# Editing an antibody Fv against a Bacillota helix-turn-helix domain protein

This site on a helix-turn-helix domain protein from Bacillota asks a binder to satisfy charged side chains and exposed loop backbone while covering hydrophobic patches on the adjacent helices. Polar groups that lose their water need new partners in return.

Target sequence: MVHQNVERIRRAKGITKTHLAKILGLSLQGYRHITCGQVRLDVERLQIIANVLDVEPGIFFDDKLTDSVIKSMNQSKTA

Starting design: VH: QVQLVQSGAEVKKPGASVKVSCKASGYIFTSSSMHWVRQAPGQGLEWIGKIRAYNGDTHFNQKFEDRATLTVDRSTSTVYMELSSLRSEDTAVYYCAKGSLPRLDYWGQGTTVTVSS VL: DIQMTQSPSSLSASVGDRVTITCRTSGNIDKELAWYQQKPGKAPKLLIYNADTLEDAVPSRFSGSGSGTDYTLTISSLQPEDFATYYCQHYDDTSYTFGGGTKVEIK

The two are predicted to dock like this:
Amino acid sequence: MVHQNVERIRRAKGITKTHLAKILGLSLQGYRHITCGQVRLDVERLQIIANVLDVEPGIFFDDKLTDSVIKSMNQSKTA
Amino acid sequence: QVQLVQSGAEVKKPGASVKVSCKASGYIFTSSSMHWVRQAPGQGLEWIGKIRAYNGDTHFNQKFEDRATLTVDRSTSTVYMELSSLRSEDTAVYYCAKGSLPRLDYWGQGTTVTVSS
Amino acid sequence: DIQMTQSPSSLSASVGDRVTITCRTSGNIDKELAWYQQKPGKAPKLLIYNADTLEDAVPSRFSGSGSGTDYTLTISSLQPEDFATYYCQHYDDTSYTFGGGTKVEIK
């Protein structure tokens, strides 16, 4: 799912949830509600996330593309 | 395997321009930015700027804003760096590097640019 | 515009020594800092990012620490292949800045 792939790429790139929440104008809990699927991720927020994570937005829609991005990074381990 | 291959060495006169290419392979090209970093002989690393592969957005070190141009050809996964109005102090090795935020995790082999009269 | 002051500019050490290199910043960078190793004639190699996260395949003798404006790279037991120049680098969304470098030489 898109919200899961957002979190996968965020972790791989080392960007904090707090940083993304701040850019989106959300509390950390507001951000967590989106990434866990309780709140719908709208297109405008997805575009902001794609810009911050420096990826083409279409990548989040494809589990295989998301996998490839993560594999191409030297550090596939995430905290 | 991620690979960045740069164009060959260049010798230029003061006042000329140089264009260096960086061809990327082994990763999703639109999932990152390409950075350019230079190193003058016996000196440290100096960041020139970056270009977002997806849409061509650029950011530059203020020192280079007036002289540097970055472009991208997504069909060939190639980034170009052009530096104009060359001076002798622009003599350096120029590197491209893949920006996997927040870090530069893969680097090209470097391109030596020599500016001499 | 964050300025980076790396120290020392050079040091001499023996194999087995513990080596510490520091990087001080003009403002709080919240651990947005990487360390690179460069050997003569080669491109830099990433060692550490986010101040203390070891890049994959980098030996565990390398470690990073620090917060705010003060950051440290430590080599716990220097090996022959570790004689190189080391750079810290601050990054944010639009700007990347390298420290002046520290040359680690054999004594």

All structures and binding effects here come from computational modelling, not measurement. Numbering is sequential along each chain.

Initially, heavy T30, S32, S33 and R52 hydrogen-bond to the target stretch from N51 to E56. Heavy I28 rests against target I59, S68 and V69, while heavy R103 reaches the backbone of target A12.

(1) The first candidate changes light E to K at position 32. Predicted affinity increases, and it becomes the current lead. The glutamate has no stable target contact, and the lysine only grazes target H19. Reversing the charge may suit the local electrostatics, but the contacts do not explain the gain.

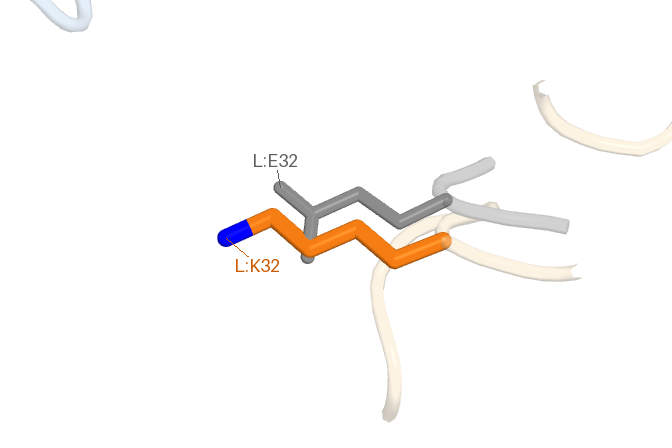
Light E to K at position 32, with the old side chain gray and the new one orange; target residues, blue in other close-ups, are too distant to appear. These views use one predicted model apiece and draw its polar contacts as dashes; only those that persist from model to model count as bonds in the text.

(2) Heavy Y to W at position 27 comes with heavy L to G at position 101. The modelled interface improves, and both edits are kept. Either aromatic residue merely brushes target S72. Glycine gives up the leucine's packing on target K13, L53 and D54, but D54 gains a salt bridge with heavy K50 and packing from heavy S33 and R52, while losing a backbone hydrogen bond from S33. Removing bulk may let the binder settle around this aspartate, although neither edit is tested alone.

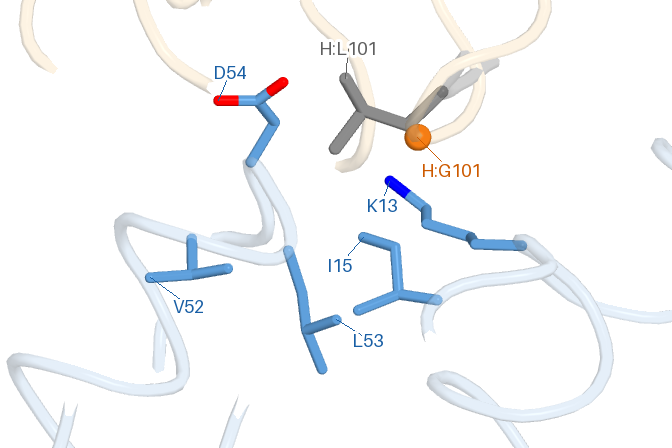
Heavy L to G at position 101, with target K13, I15, V52, L53 and D54.

(3) With heavy S to N at position 100 and G to D at position 101, predicted binding is much weaker than in the current lead. Asparagine lies against target M73 as serine does, and aspartate makes only marginal contact with target K13. Target D54 loses its salt bridge to heavy K50 and its packing with heavy S33 and R52, perhaps because added bulk or negative charge disturbs that cluster.

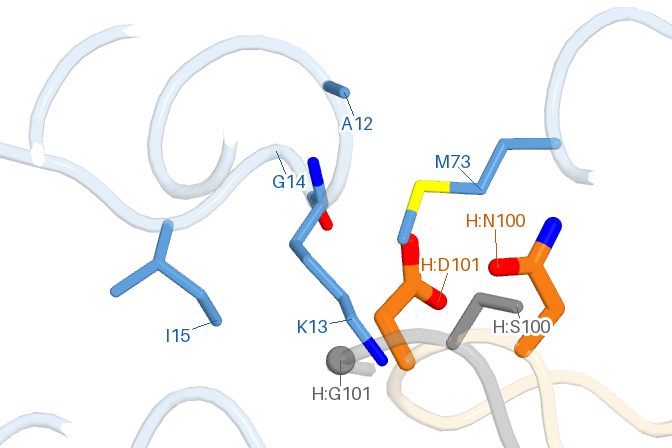
Heavy S to N at position 100 and G to D at position 101, with target K13, I15 and M73.

(4) This candidate combines heavy S to R at position 100 with light D to S at position 56. Predicted affinity is essentially unchanged, so neither is retained. Arginine keeps the packing on target M73 and adds hydrogen bonds to target N74 and the backbones of A12 and M73. Heavy R103 shifts from target A12 to K13, light position 56 loses its faint contacts, and some packing disappears elsewhere. Gains and losses may cancel.

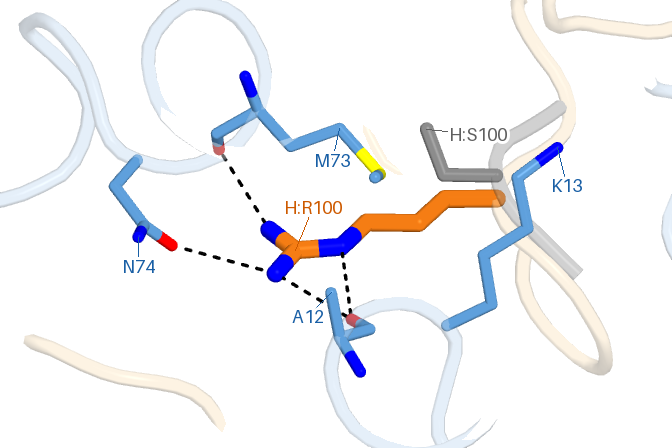
Heavy S to R at position 100, with target A12, K13, M73 and N74.

(5) Heavy T to V at position 30 is paired with heavy R to T at position 103. The modelled interface deteriorates sharply. In the current lead, heavy T30 hydrogen-bonds to target E56, and heavy R103 to the backbone of target A12. Valine lacks the hydroxyl and threonine lacks arginine's reach, but the candidate cannot be placed reliably, so any lost bonds are inferred.

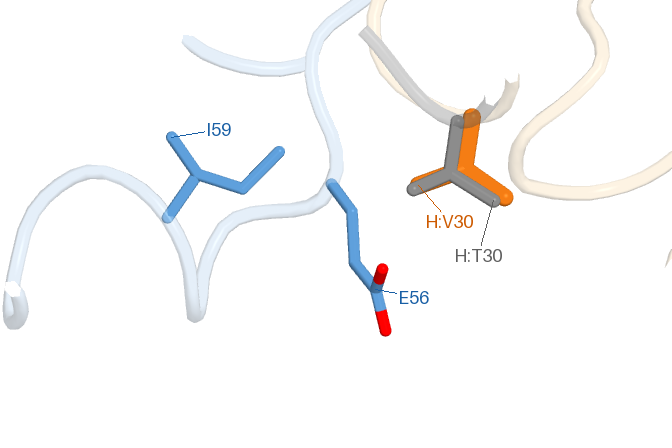
Heavy T to V at position 30, overlaid on the current lead's pose, with target E56 and I59.

(6) Changing heavy G to F at position 101 and R to P at position 103 greatly decreases predicted affinity. Phenylalanine gains packing against target K13 and I15, but proline cannot replace the arginine's hydrogen bond to target A12. The salt bridge from heavy K50 to target D54 also goes. Crowding and a stiffer loop could both contribute.

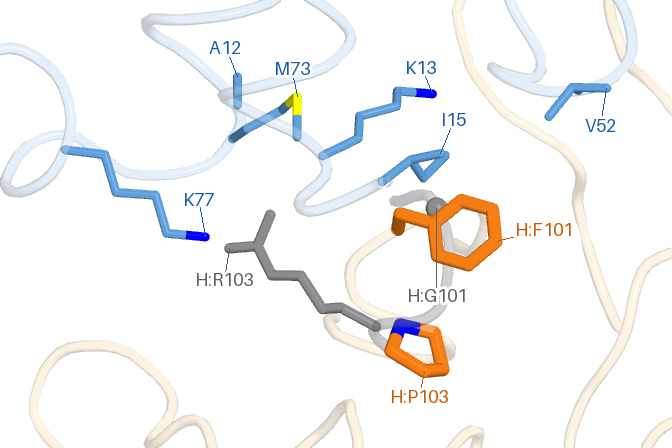
Heavy G to F at position 101 and R to P at position 103, with target A12, K13, I15 and K77.

(7) Heavy Y to F at position 54 accompanies heavy S to G at position 100. Predicted binding is stronger, and this becomes the current lead. The ring loses its hydrogen bonds to target Q47 and N51, but extends its packing from target V55, E56 and P57 to A50 and D54. Heavy N55 now bonds to target N51, plausibly compensating for the missing hydroxyl. Glycine loosens contact with target M73, and the heavy K50 salt bridge is lost. The two edits' contributions cannot be separated.

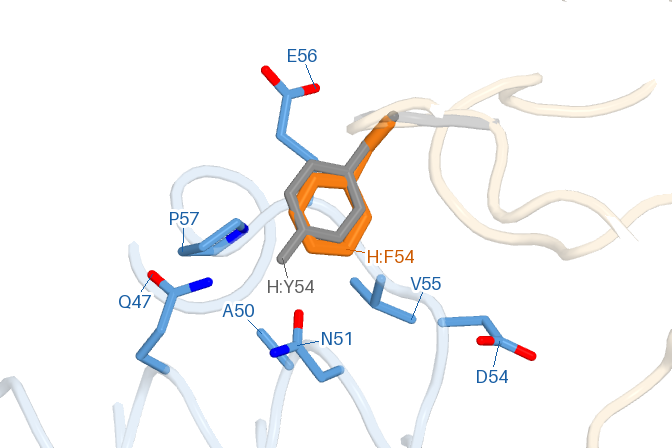
Heavy Y to F at position 54, with target Q47, A50, N51 and D54 through P57.

(8) The next candidate carries heavy S to Q at position 33 and G to L at position 101. Predicted affinity decreases steeply, and no dependable binding geometry emerges. In the current lead, heavy S33 hydrogen-bonds to target D54 and heavy G101 lies just beside it, so larger side chains may crowd the aspartate.

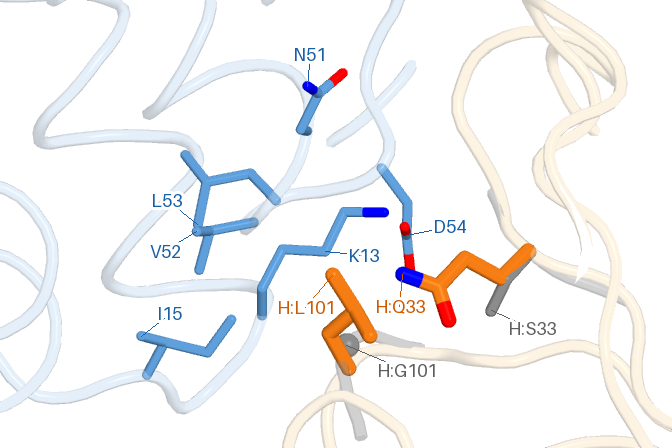
Heavy S to Q at position 33 and G to L at position 101, overlaid on the current lead's pose, with target K13, I15, N51 and D54.

(9) A single edit, heavy W to S at position 27, makes predicted binding much weaker. Both residues only skim target S72, so direct contact does not explain the loss. Elsewhere, heavy S33 and R52 stop packing against target D54, and heavy F54 leaves target A50. An aromatic residue here may support the shape of CDR-H1.

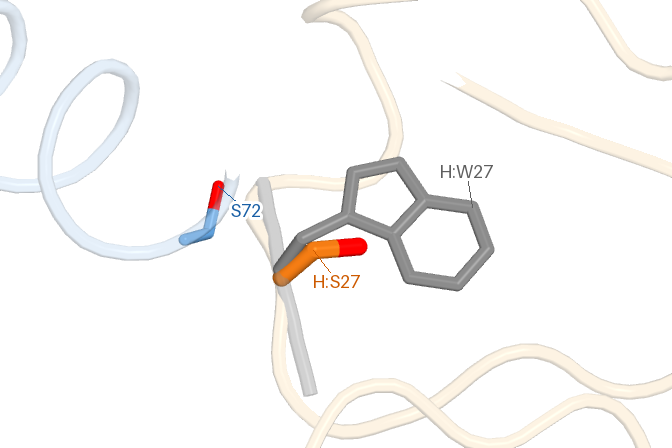
Heavy W to S at position 27, with target S72.

(10) Heavy G to D at position 26 is tested with heavy Y to K at position 106. The modelled interface deteriorates markedly. Neither new residue holds a target contact, whereas glycine brushes target S72 and Q75, and tyrosine bonds to the Q75 backbone and lies against target K77. Lysine may be repelled by K77, and aspartate may strain a turn suited to glycine.

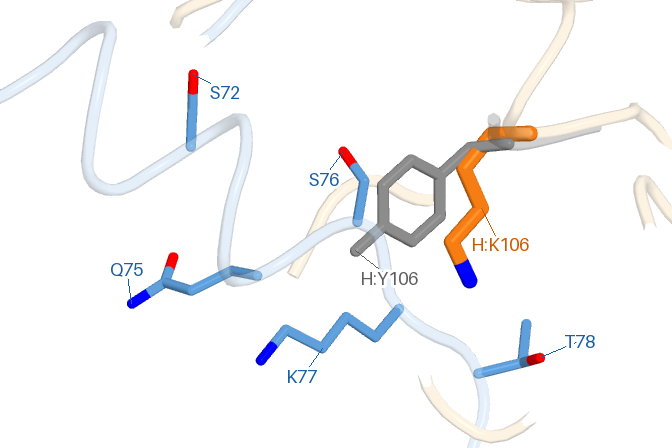
Heavy Y to K at position 106, with target S72, Q75 and K77.

(11) After heavy S to A at position 32 and G to I at position 101, predicted affinity decreases. Alanine preserves the backbone hydrogen bond with target D54, and isoleucine adds packing on target I15. However, heavy P102 moves off I15, and the bonds from heavy N55 to target N51 and heavy R103 to target K13 disappear. The branched side chain may displace its loop.

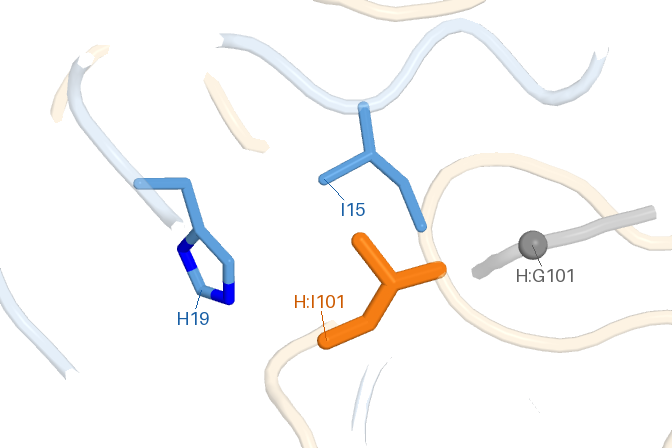
Heavy G to I at position 101, with the current lead overlaid on the new pose beside target I15 and H19.

(12) This candidate has heavy G to Q at position 26 and G to F at position 99. Predicted binding is far weaker, and its placement is too uncertain to assign contacts. Heavy G26 only grazes target S72 and Q75, as heavy G99 does target K13, so their value may lie in small size or backbone freedom.

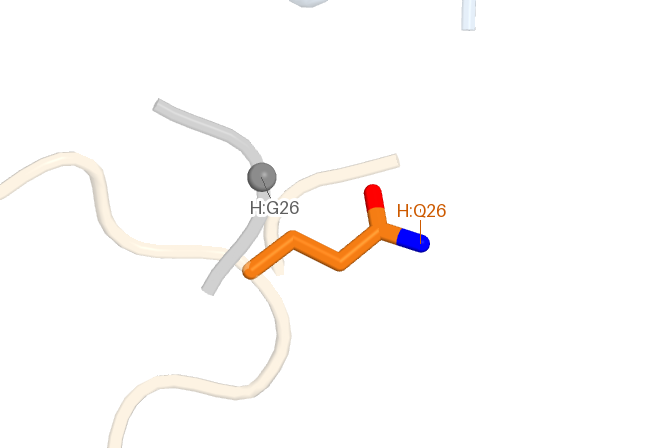
Heavy G to Q at position 26, with no target residue near enough to draw.

(13) Heavy Y to L at position 106 leaves predicted affinity about level, and the current lead stays. Leucine loses the hydrogen bond to target Q75 and most contact with target K77, while the salt bridge from heavy K50 to target D54 returns. The tyrosine appears replaceable, suggesting that candidate 10 suffers from its lysine, its aspartate or both.

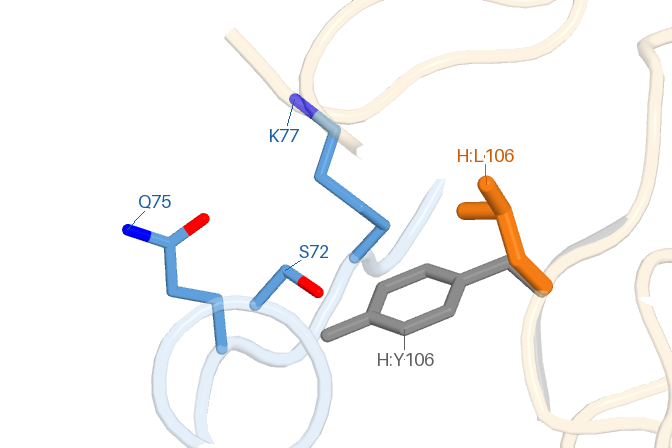
Heavy Y to L at position 106, with target S72, Q75 and K77.

(14) With heavy I to A at position 28, the modelled interface deteriorates severely. Isoleucine nestles against target L65, S68 and V69, whereas alanine scarcely reaches the latter two. No other contacts change, which points to lost hydrophobic coverage of this helix.

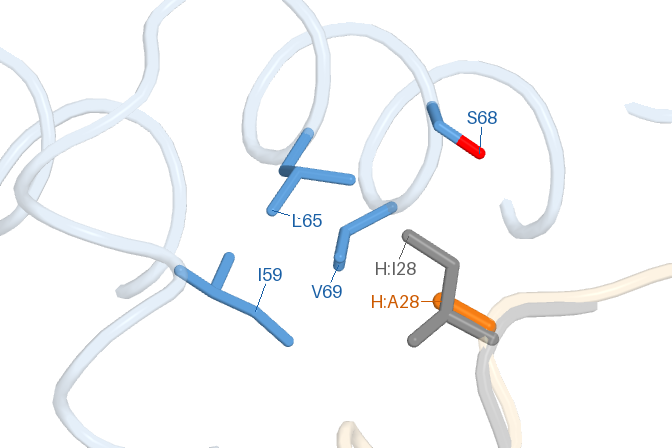
Heavy I to A at position 28, with target I59, L65, S68 and V69.

(15) Heavy G to A at position 99 joins heavy R to G at position 103. Predicted affinity decreases substantially. Alanine trades faint contact with target K13 for faint contact with D54, and the arginine's bonds to the target A12 and K13 backbones vanish. A new backbone bond from heavy G100 to target K13 apparently fails to compensate, though either edit could contribute to the loss.

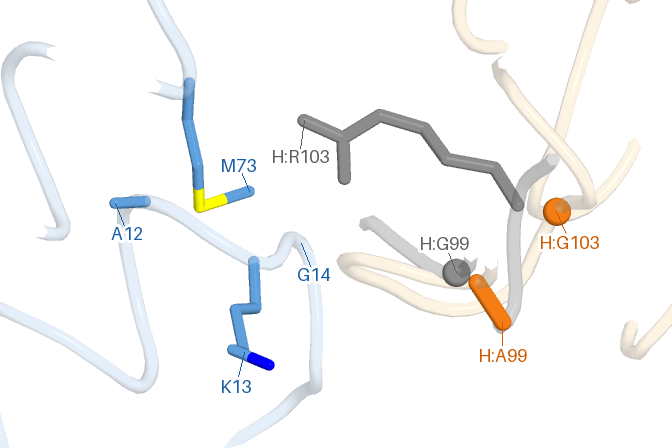
Heavy G to A at position 99 and R to G at position 103, with target A12, K13, G14 and M73.

Candidate 7 is the best overall, with much stronger predicted binding than the start. It carries light E to K at position 32 together with heavy Y to W at position 27, Y to F at position 54, S to G at position 100 and L to G at position 101.

Final design: VH: QVQLVQSGAEVKKPGASVKVSCKASGWIFTSSSMHWVRQAPGQGLEWIGKIRAFNGDTHFNQKFEDRATLTVDRSTSTVYMELSSLRSEDTAVYYCAKGGGPRLDYWGQGTTVTVSS VL: DIQMTQSPSSLSASVGDRVTITCRTSGNIDKKLAWYQQKPGKAPKLLIYNADTLEDAVPSRFSGSGSGTDYTLTISSLQPEDFATYYCQHYDDTSYTFGGGTKVEIK

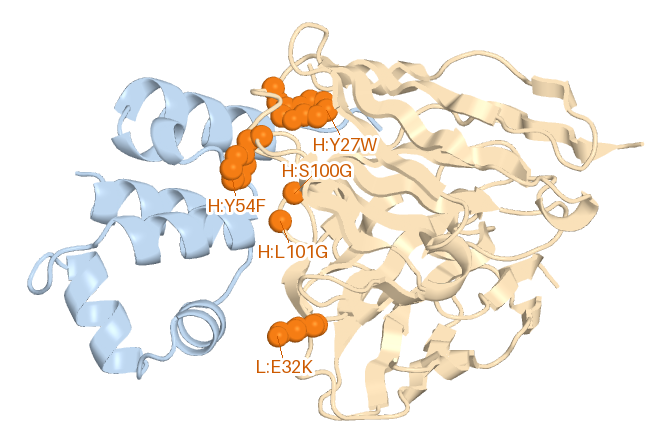
The final complex, with the target pale blue, the binder pale orange and side chains that differ from the start as orange spheres.

The predictions favor a close polar fit around target D54 and E56, supplied by small hydroxyl residues at heavy 30 and 33, the backbone of heavy 32 and a salt bridge from heavy R52. Hydrophobic packing flanks this centre, with heavy I28 on the target helix bearing L65 and V69, and heavy F54 over target A50 and P57. A large aromatic at heavy 27 and lysine rather than glutamate at light 32 are also favored; in the final model, that lysine hydrogen-bonds to target H19.

In CDR-H3, the predictions favor glycines at heavy 99 and 101 and a long hydrogen-bond donor, arginine, at heavy 103 for the target A12 and K13 backbones, although this evidence comes from paired edits. Heavy 100 and 106 appear more tolerant. The modelled outcomes argue against shrinking heavy 27 or 28 and, less directly, against replacing heavy G26 or R103 or enlarging heavy 33, 99 or 101, even when the larger side chain adds contacts of its own.